Substitutions in an antibody designed against a Burkholderia DUF6566 protein

The target is a DUF6566 domain-containing protein from Burkholderia, possibly just one domain of it. Its sequence is: MQEATHPPTTELYRGHEIQVGARRNARGGWLPEIAMYRDGRPVDCPMPEPGGPQWQTAAEAVRDGLERGRYVIDHGEAFE

The binder is an antibody Fv, numbered sequentially along each chain. It starts as: VH: QVQLVQSGAEVKKPGSSVKVSCKASGYGIILRAMNWVRQAPGQGLEWIGQIYPFYDITNYNAKFQGRVTITVDKSTTTAYMELSSLRSEDTAVYFCAGGSSSNPGEYKDYWGQGTTVTVSS VL: DIQMTQSPSSLSASVGDRVTITCKASQDIGIVLAWYQQKPGKAPKFLIYYASKLAWGVPDRFSGSGSGTDFTLTISSLQPEDFATYFCQQLFGYPFTFGQGTKLEIK

The site includes a proline-rich loop running from Pro42 to Trp55, a helix bearing Asp64, Arg68 and Tyr71, and a smaller loop with Ala26 and Arg27. All structures and binding effects here are computed, and would need experiments to confirm them.

The first design carries light-chain Phe92Trp, in CDR-L3, where the phenylalanine rests against target Arg27. The substitution is predicted to be neutral and is not kept. Tryptophan retains the contact and adds a backbone hydrogen bond to Arg27, apparently to little effect here.

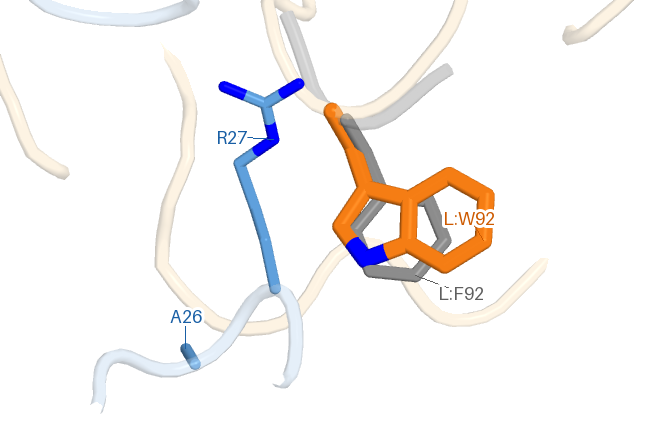
Light-chain Phe92Trp, with the old side chain in gray, the new one in orange, and target Ala26 and Arg27 in blue. In every panel, a dashed line is a polar contact in that particular model; a bond that most other predictions lack is treated as absent in the text.

Heavy-chain Ser101Met changes a CDR-H3 serine that forms a backbone-to-backbone hydrogen bond with target Met47. The calculation favors it, making this the best design so far. Methionine keeps that bond and lies against target Met47 and Pro50, probably covering nonpolar surface that serine is too short to reach.

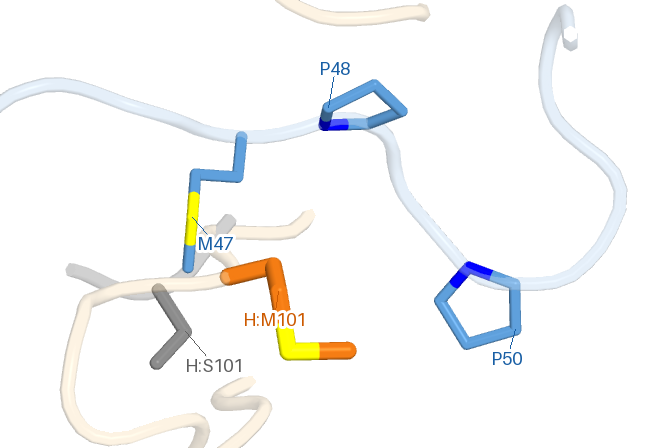
Heavy-chain Ser101Met with target Met47, Pro48 and Pro50.

Next, heavy-chain Tyr52Trp enlarges a CDR-H2 ring that touches target Pro53. The result is a large predicted loss. The complex cannot be modelled reliably, so there are no contacts to explain why.

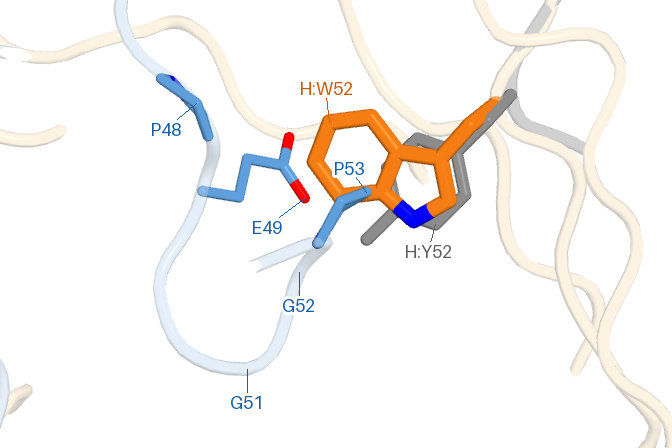
Heavy-chain Tyr52Trp with target Glu49, Gly51, Gly52 and Pro53.

Heavy-chain Tyr27Met + Tyr52Thr replaces the same ring at target Pro53, along with a CDR-H1 tyrosine that grazes target Ala78. The pair is expected to hurt. Thr52 still meets Pro53, Met27 brushes target Tyr71 and His75, and contacts appear elsewhere with target Ala26, Arg27 and Gly51. These changes do not explain the loss, and neither substitution can be blamed alone.

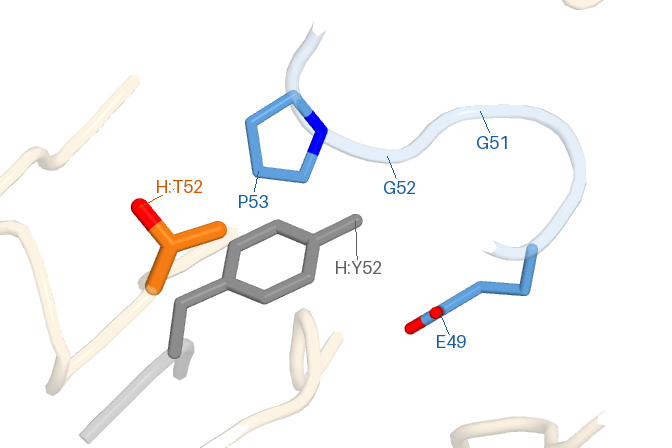
Heavy-chain Tyr52Thr with target Glu49, Gly51, Gly52 and Pro53.

Heavy-chain Tyr55Gln alters a CDR-H2 tyrosine that sits against target Pro53, Trp55 and Asp64 and hydrogen bonds to Asp64 and Arg68. It is disfavored by the calculation. Glutamine retains the Trp55 contact and the bond to Asp64 but gives up Pro53 and Arg68, suggesting that an amide does only part of the tyrosine's job.

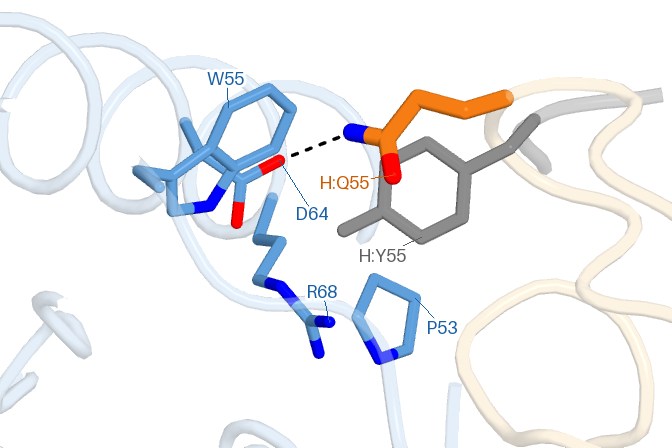
Heavy-chain Tyr55Gln with target Pro53, Trp55, Asp64 and Arg68.

Heavy-chain Tyr55Met puts a nonpolar side chain in that same spot between the target's loop and helix. This is predicted to be deleterious. Methionine touches only target Trp55, and although heavy-chain Tyr52 picks up a hydrogen bond to target Arg68, heavy-chain Leu31 loses its own. Tyrosine probably suits position 55 because it supplies both a flat ring and a hydroxyl.

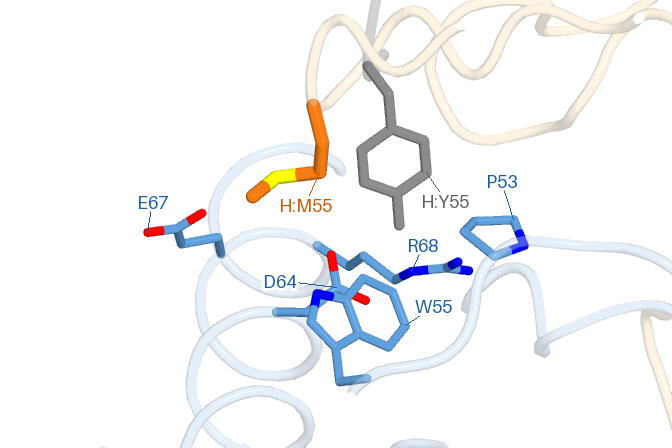
Heavy-chain Tyr55Met with target Pro53, Trp55, Asp64 and Arg68.

In CDR-H1, heavy-chain Leu31Trp replaces a leucine nestled among target Pro46, Arg68, Tyr71 and Glu77, with its backbone bonded to Arg68. The calculation strongly disfavors it. No dependable binding geometry emerges, though one plausible reason is that tryptophan is too bulky for the space.

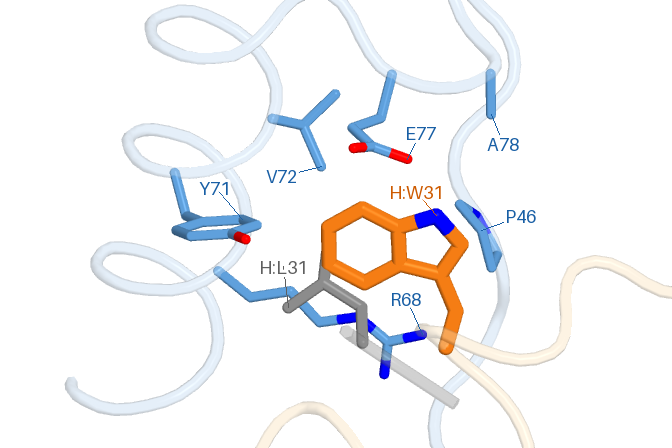
Heavy-chain Leu31Trp with target Pro46, Arg68, Tyr71 and Glu77.

Next door, heavy-chain Arg32Glu reverses the charge of a residue touching target Pro46. A predicted loss follows. Glutamate still reaches Pro46, while light-chain Leu91 loses contact with target Pro50. A negative charge may be unwelcome near target Glu49 and Glu77.

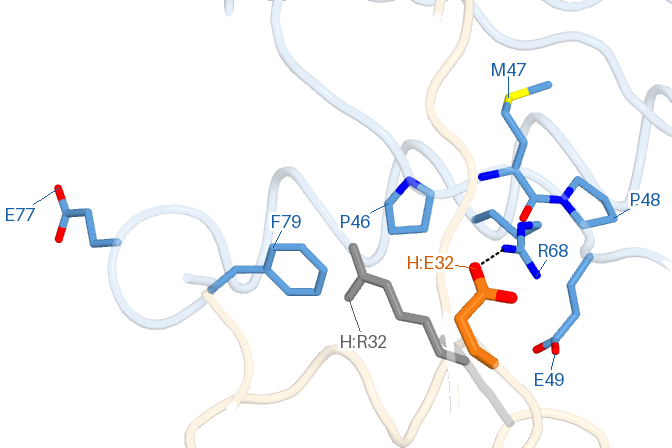
Heavy-chain Arg32Glu with target Pro46, Glu49 and Glu77.

Heavy-chain Ile29His + Tyr55His changes a CDR-H1 isoleucine that skims target Glu77, plus the tyrosine bonded to target Asp64 and Arg68. Together they are expected to hurt badly. The modelled complex is too uncertain to interpret. Losing Tyr55 would fit the earlier results, but its share cannot be separated out.

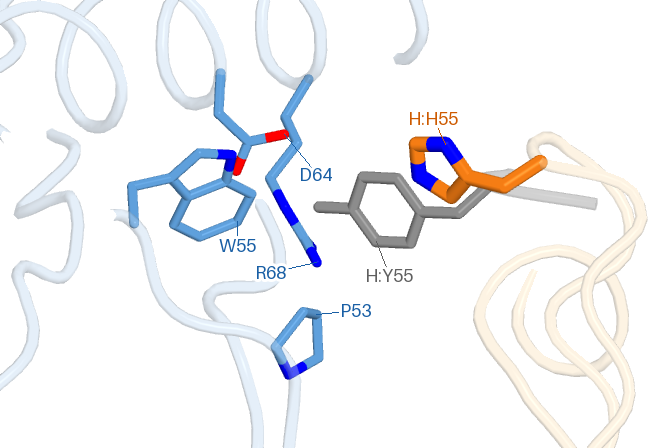
Heavy-chain Tyr55His, overlaid on the earlier design's pose, with target Pro53, Trp55, Asp64 and Arg68.

The best design so far still carries only heavy-chain Ser101Met. Added to it, light-chain Ile31Tyr changes a CDR-L1 residue that contacts target Ala26. It is predicted to be beneficial and is carried forward. Tyrosine keeps the contact and hydrogen bonds to target Glu3 and the Ala26 backbone, while light-chain Phe92 gains a backbone bond to target Arg27. The added polar contacts may steady this edge of the interface.

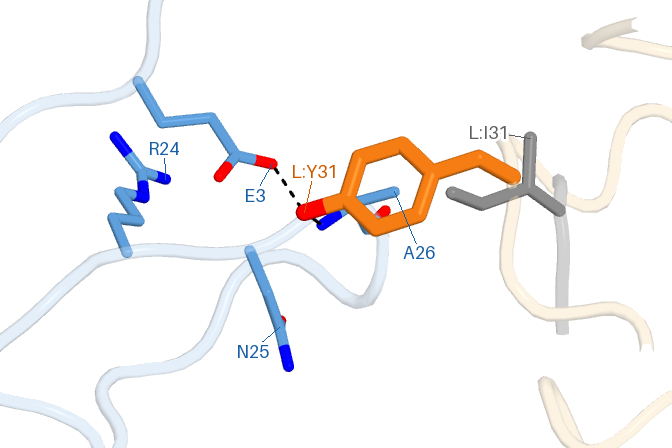
Light-chain Ile31Tyr with target Glu3 and Ala26.

On this background comes heavy-chain Tyr52Trp again, with the tyrosine now touching target Gly52 and Pro53. It is predicted to be strongly deleterious. Tryptophan extends to target Glu49, but heavy-chain Met101 loses its bond to target Met47 and its contact with Pro50, and light-chain Tyr31 lets go of target Glu3. The larger ring may disturb how CDR-H3 holds the loop.

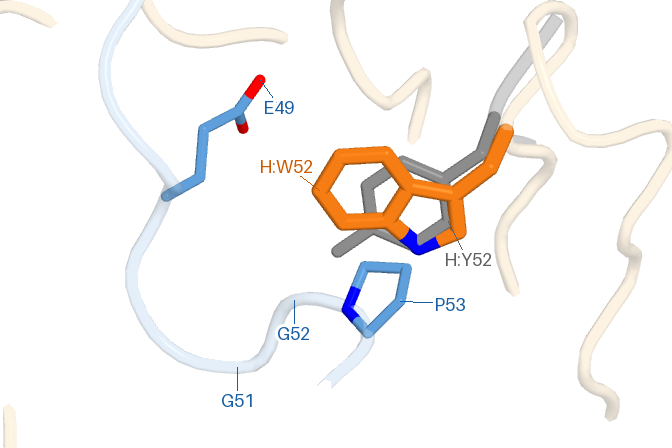
Heavy-chain Tyr52Trp with target Glu49, Gly51, Gly52 and Pro53.

Heavy-chain Tyr52Trp + light-chain Val32Asp pairs that substitution, beside target Gly52 and Pro53, with one at a CDR-L1 valine leaning on target Arg27. The combination brings a predicted gain, and both are kept. Asp32 forms a salt bridge with Arg27. Trp52 touches the same residues as in the previous design, and the Glu3 bond is again lost, but heavy-chain Met101 holds its contacts. Only the aspartate separates these two designs, so it accounts for the reversal, probably through charge pairing. Whether tryptophan adds anything is unknown, since Val32Asp is not tried alone.

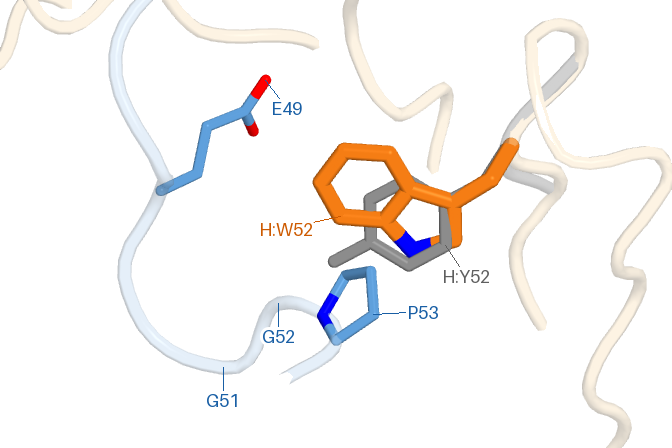
Heavy-chain Tyr52Trp in the paired design, with target Glu49, Gly51, Gly52 and Pro53.

Heavy-chain Arg32Ser shortens the side chain lying against target Pro46. This design is heavily disfavored by the calculation. Serine leaves Pro46 and only grazes target Glu49, while heavy-chain Asn103 loses its hold on target Ile34 and Met47. Taken with the glutamate result, this suggests that both arginine's reach and its charge matter.

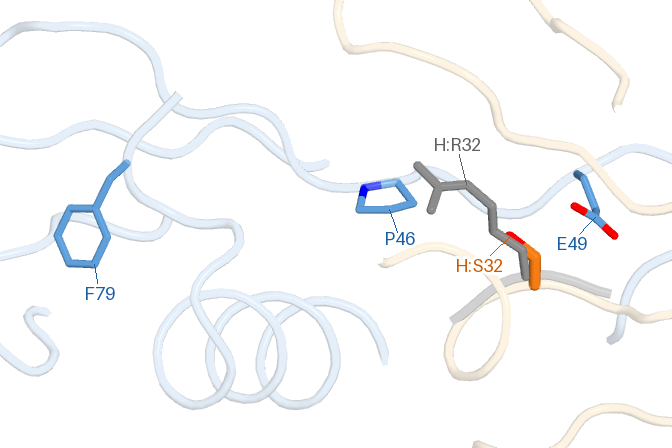
Heavy-chain Arg32Ser with target Pro46, Glu49 and Phe79.

Light-chain Phe92Trp returns, with the phenylalanine still against target Arg27. This time it is expected to help, and it joins the best design so far. Tryptophan covers target Ala26 as well as Arg27 and makes a backbone hydrogen bond to the latter, although light-chain Asp32 loses its packing there. The broader contact, perhaps enabled by the intervening substitutions, may explain why it is no longer neutral.

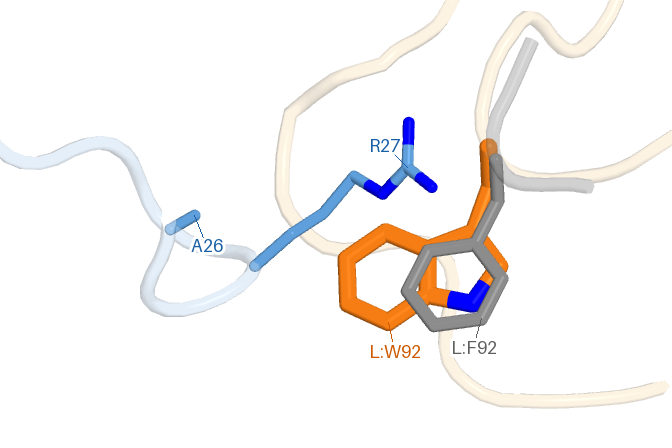
Light-chain Phe92Trp with target Ala26 and Arg27.

Heavy-chain Tyr27Asn replaces a ring that now makes only glancing contact with target Glu80. The predicted loss is large. Asparagine has no consistent partner on the target, the antibody shifts position, and heavy-chain Asn103 loses its bond to the target's Ile34 backbone. The tyrosine may support the shape of CDR-H1, a role that target contacts would not reveal.

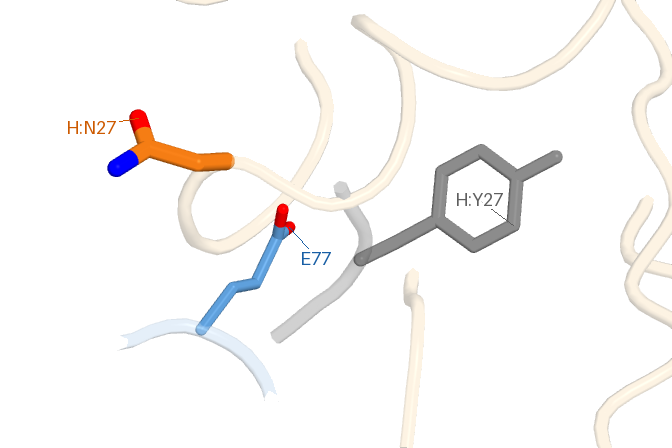
Heavy-chain Tyr27Asn near target Glu77, with the old binder overlaid on the new pose.

Light-chain Leu91Tyr changes a CDR-L3 leucine in contact with target Pro50. It is predicted to be deleterious. Tyrosine still meets Pro50, but heavy-chain Asn103 again loses its bond to target Ile34. The extra bulk might nudge CDR-H3, though the local contacts offer no clear explanation.

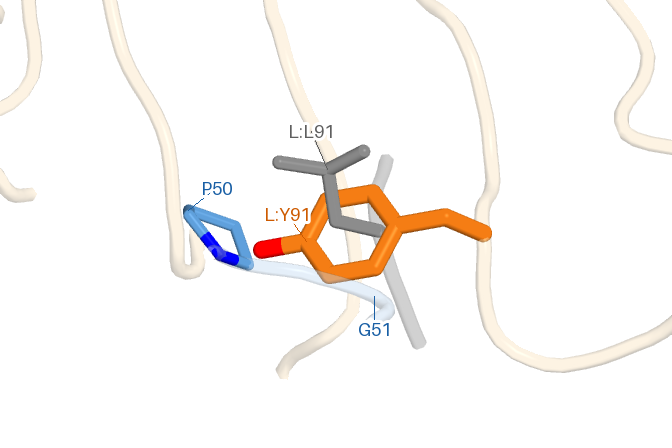
Light-chain Leu91Tyr with target Pro50 and Gly51.

The best design overall combines heavy-chain Tyr52Trp + Ser101Met with light-chain Ile31Tyr + Val32Asp + Phe92Trp. It shows a large predicted gain over the start, with a confidently modelled interface. Its sequence is: VH: QVQLVQSGAEVKKPGSSVKVSCKASGYGIILRAMNWVRQAPGQGLEWIGQIWPFYDITNYNAKFQGRVTITVDKSTTTAYMELSSLRSEDTAVYFCAGGSMSNPGEYKDYWGQGTTVTVSS VL: DIQMTQSPSSLSASVGDRVTITCKASQDIGYDLAWYQQKPGKAPKFLIYYASKLAWGVPDRFSGSGSGTDFTLTISSLQPEDFATYFCQQLWGYPFTFGQGTKLEIK

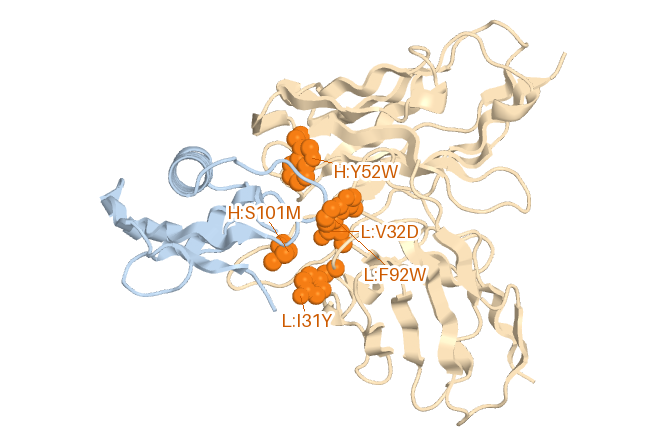
The final complex, with the target in pale blue, the binder in pale orange, and the substituted side chains as orange spheres.

Along the target's proline-rich loop, the predictions favor backbone pairing backed by a long nonpolar side chain, as heavy-chain Met101 provides at target Met47 and Glu49, with heavy-chain Asn103 bonding to the target backbone nearby. Where loop meets helix, they favor heavy-chain Tyr55 for its ring and hydroxyl, a moderately sized Leu31 and a long, positive Arg32. Around target Ala26 and Arg27, they favor light-chain aromatics, Tyr31 and Trp92, together with an acidic Asp32.

The predictions argue against extra bulk at heavy-chain 31 or light-chain 91, an acidic or short residue at heavy-chain 32, and replacing heavy-chain Tyr55 or even the peripheral Tyr27. They also depend on context: heavy-chain Trp52 is favored only alongside light-chain Asp32, and light-chain Trp92 only once other substitutions are in place.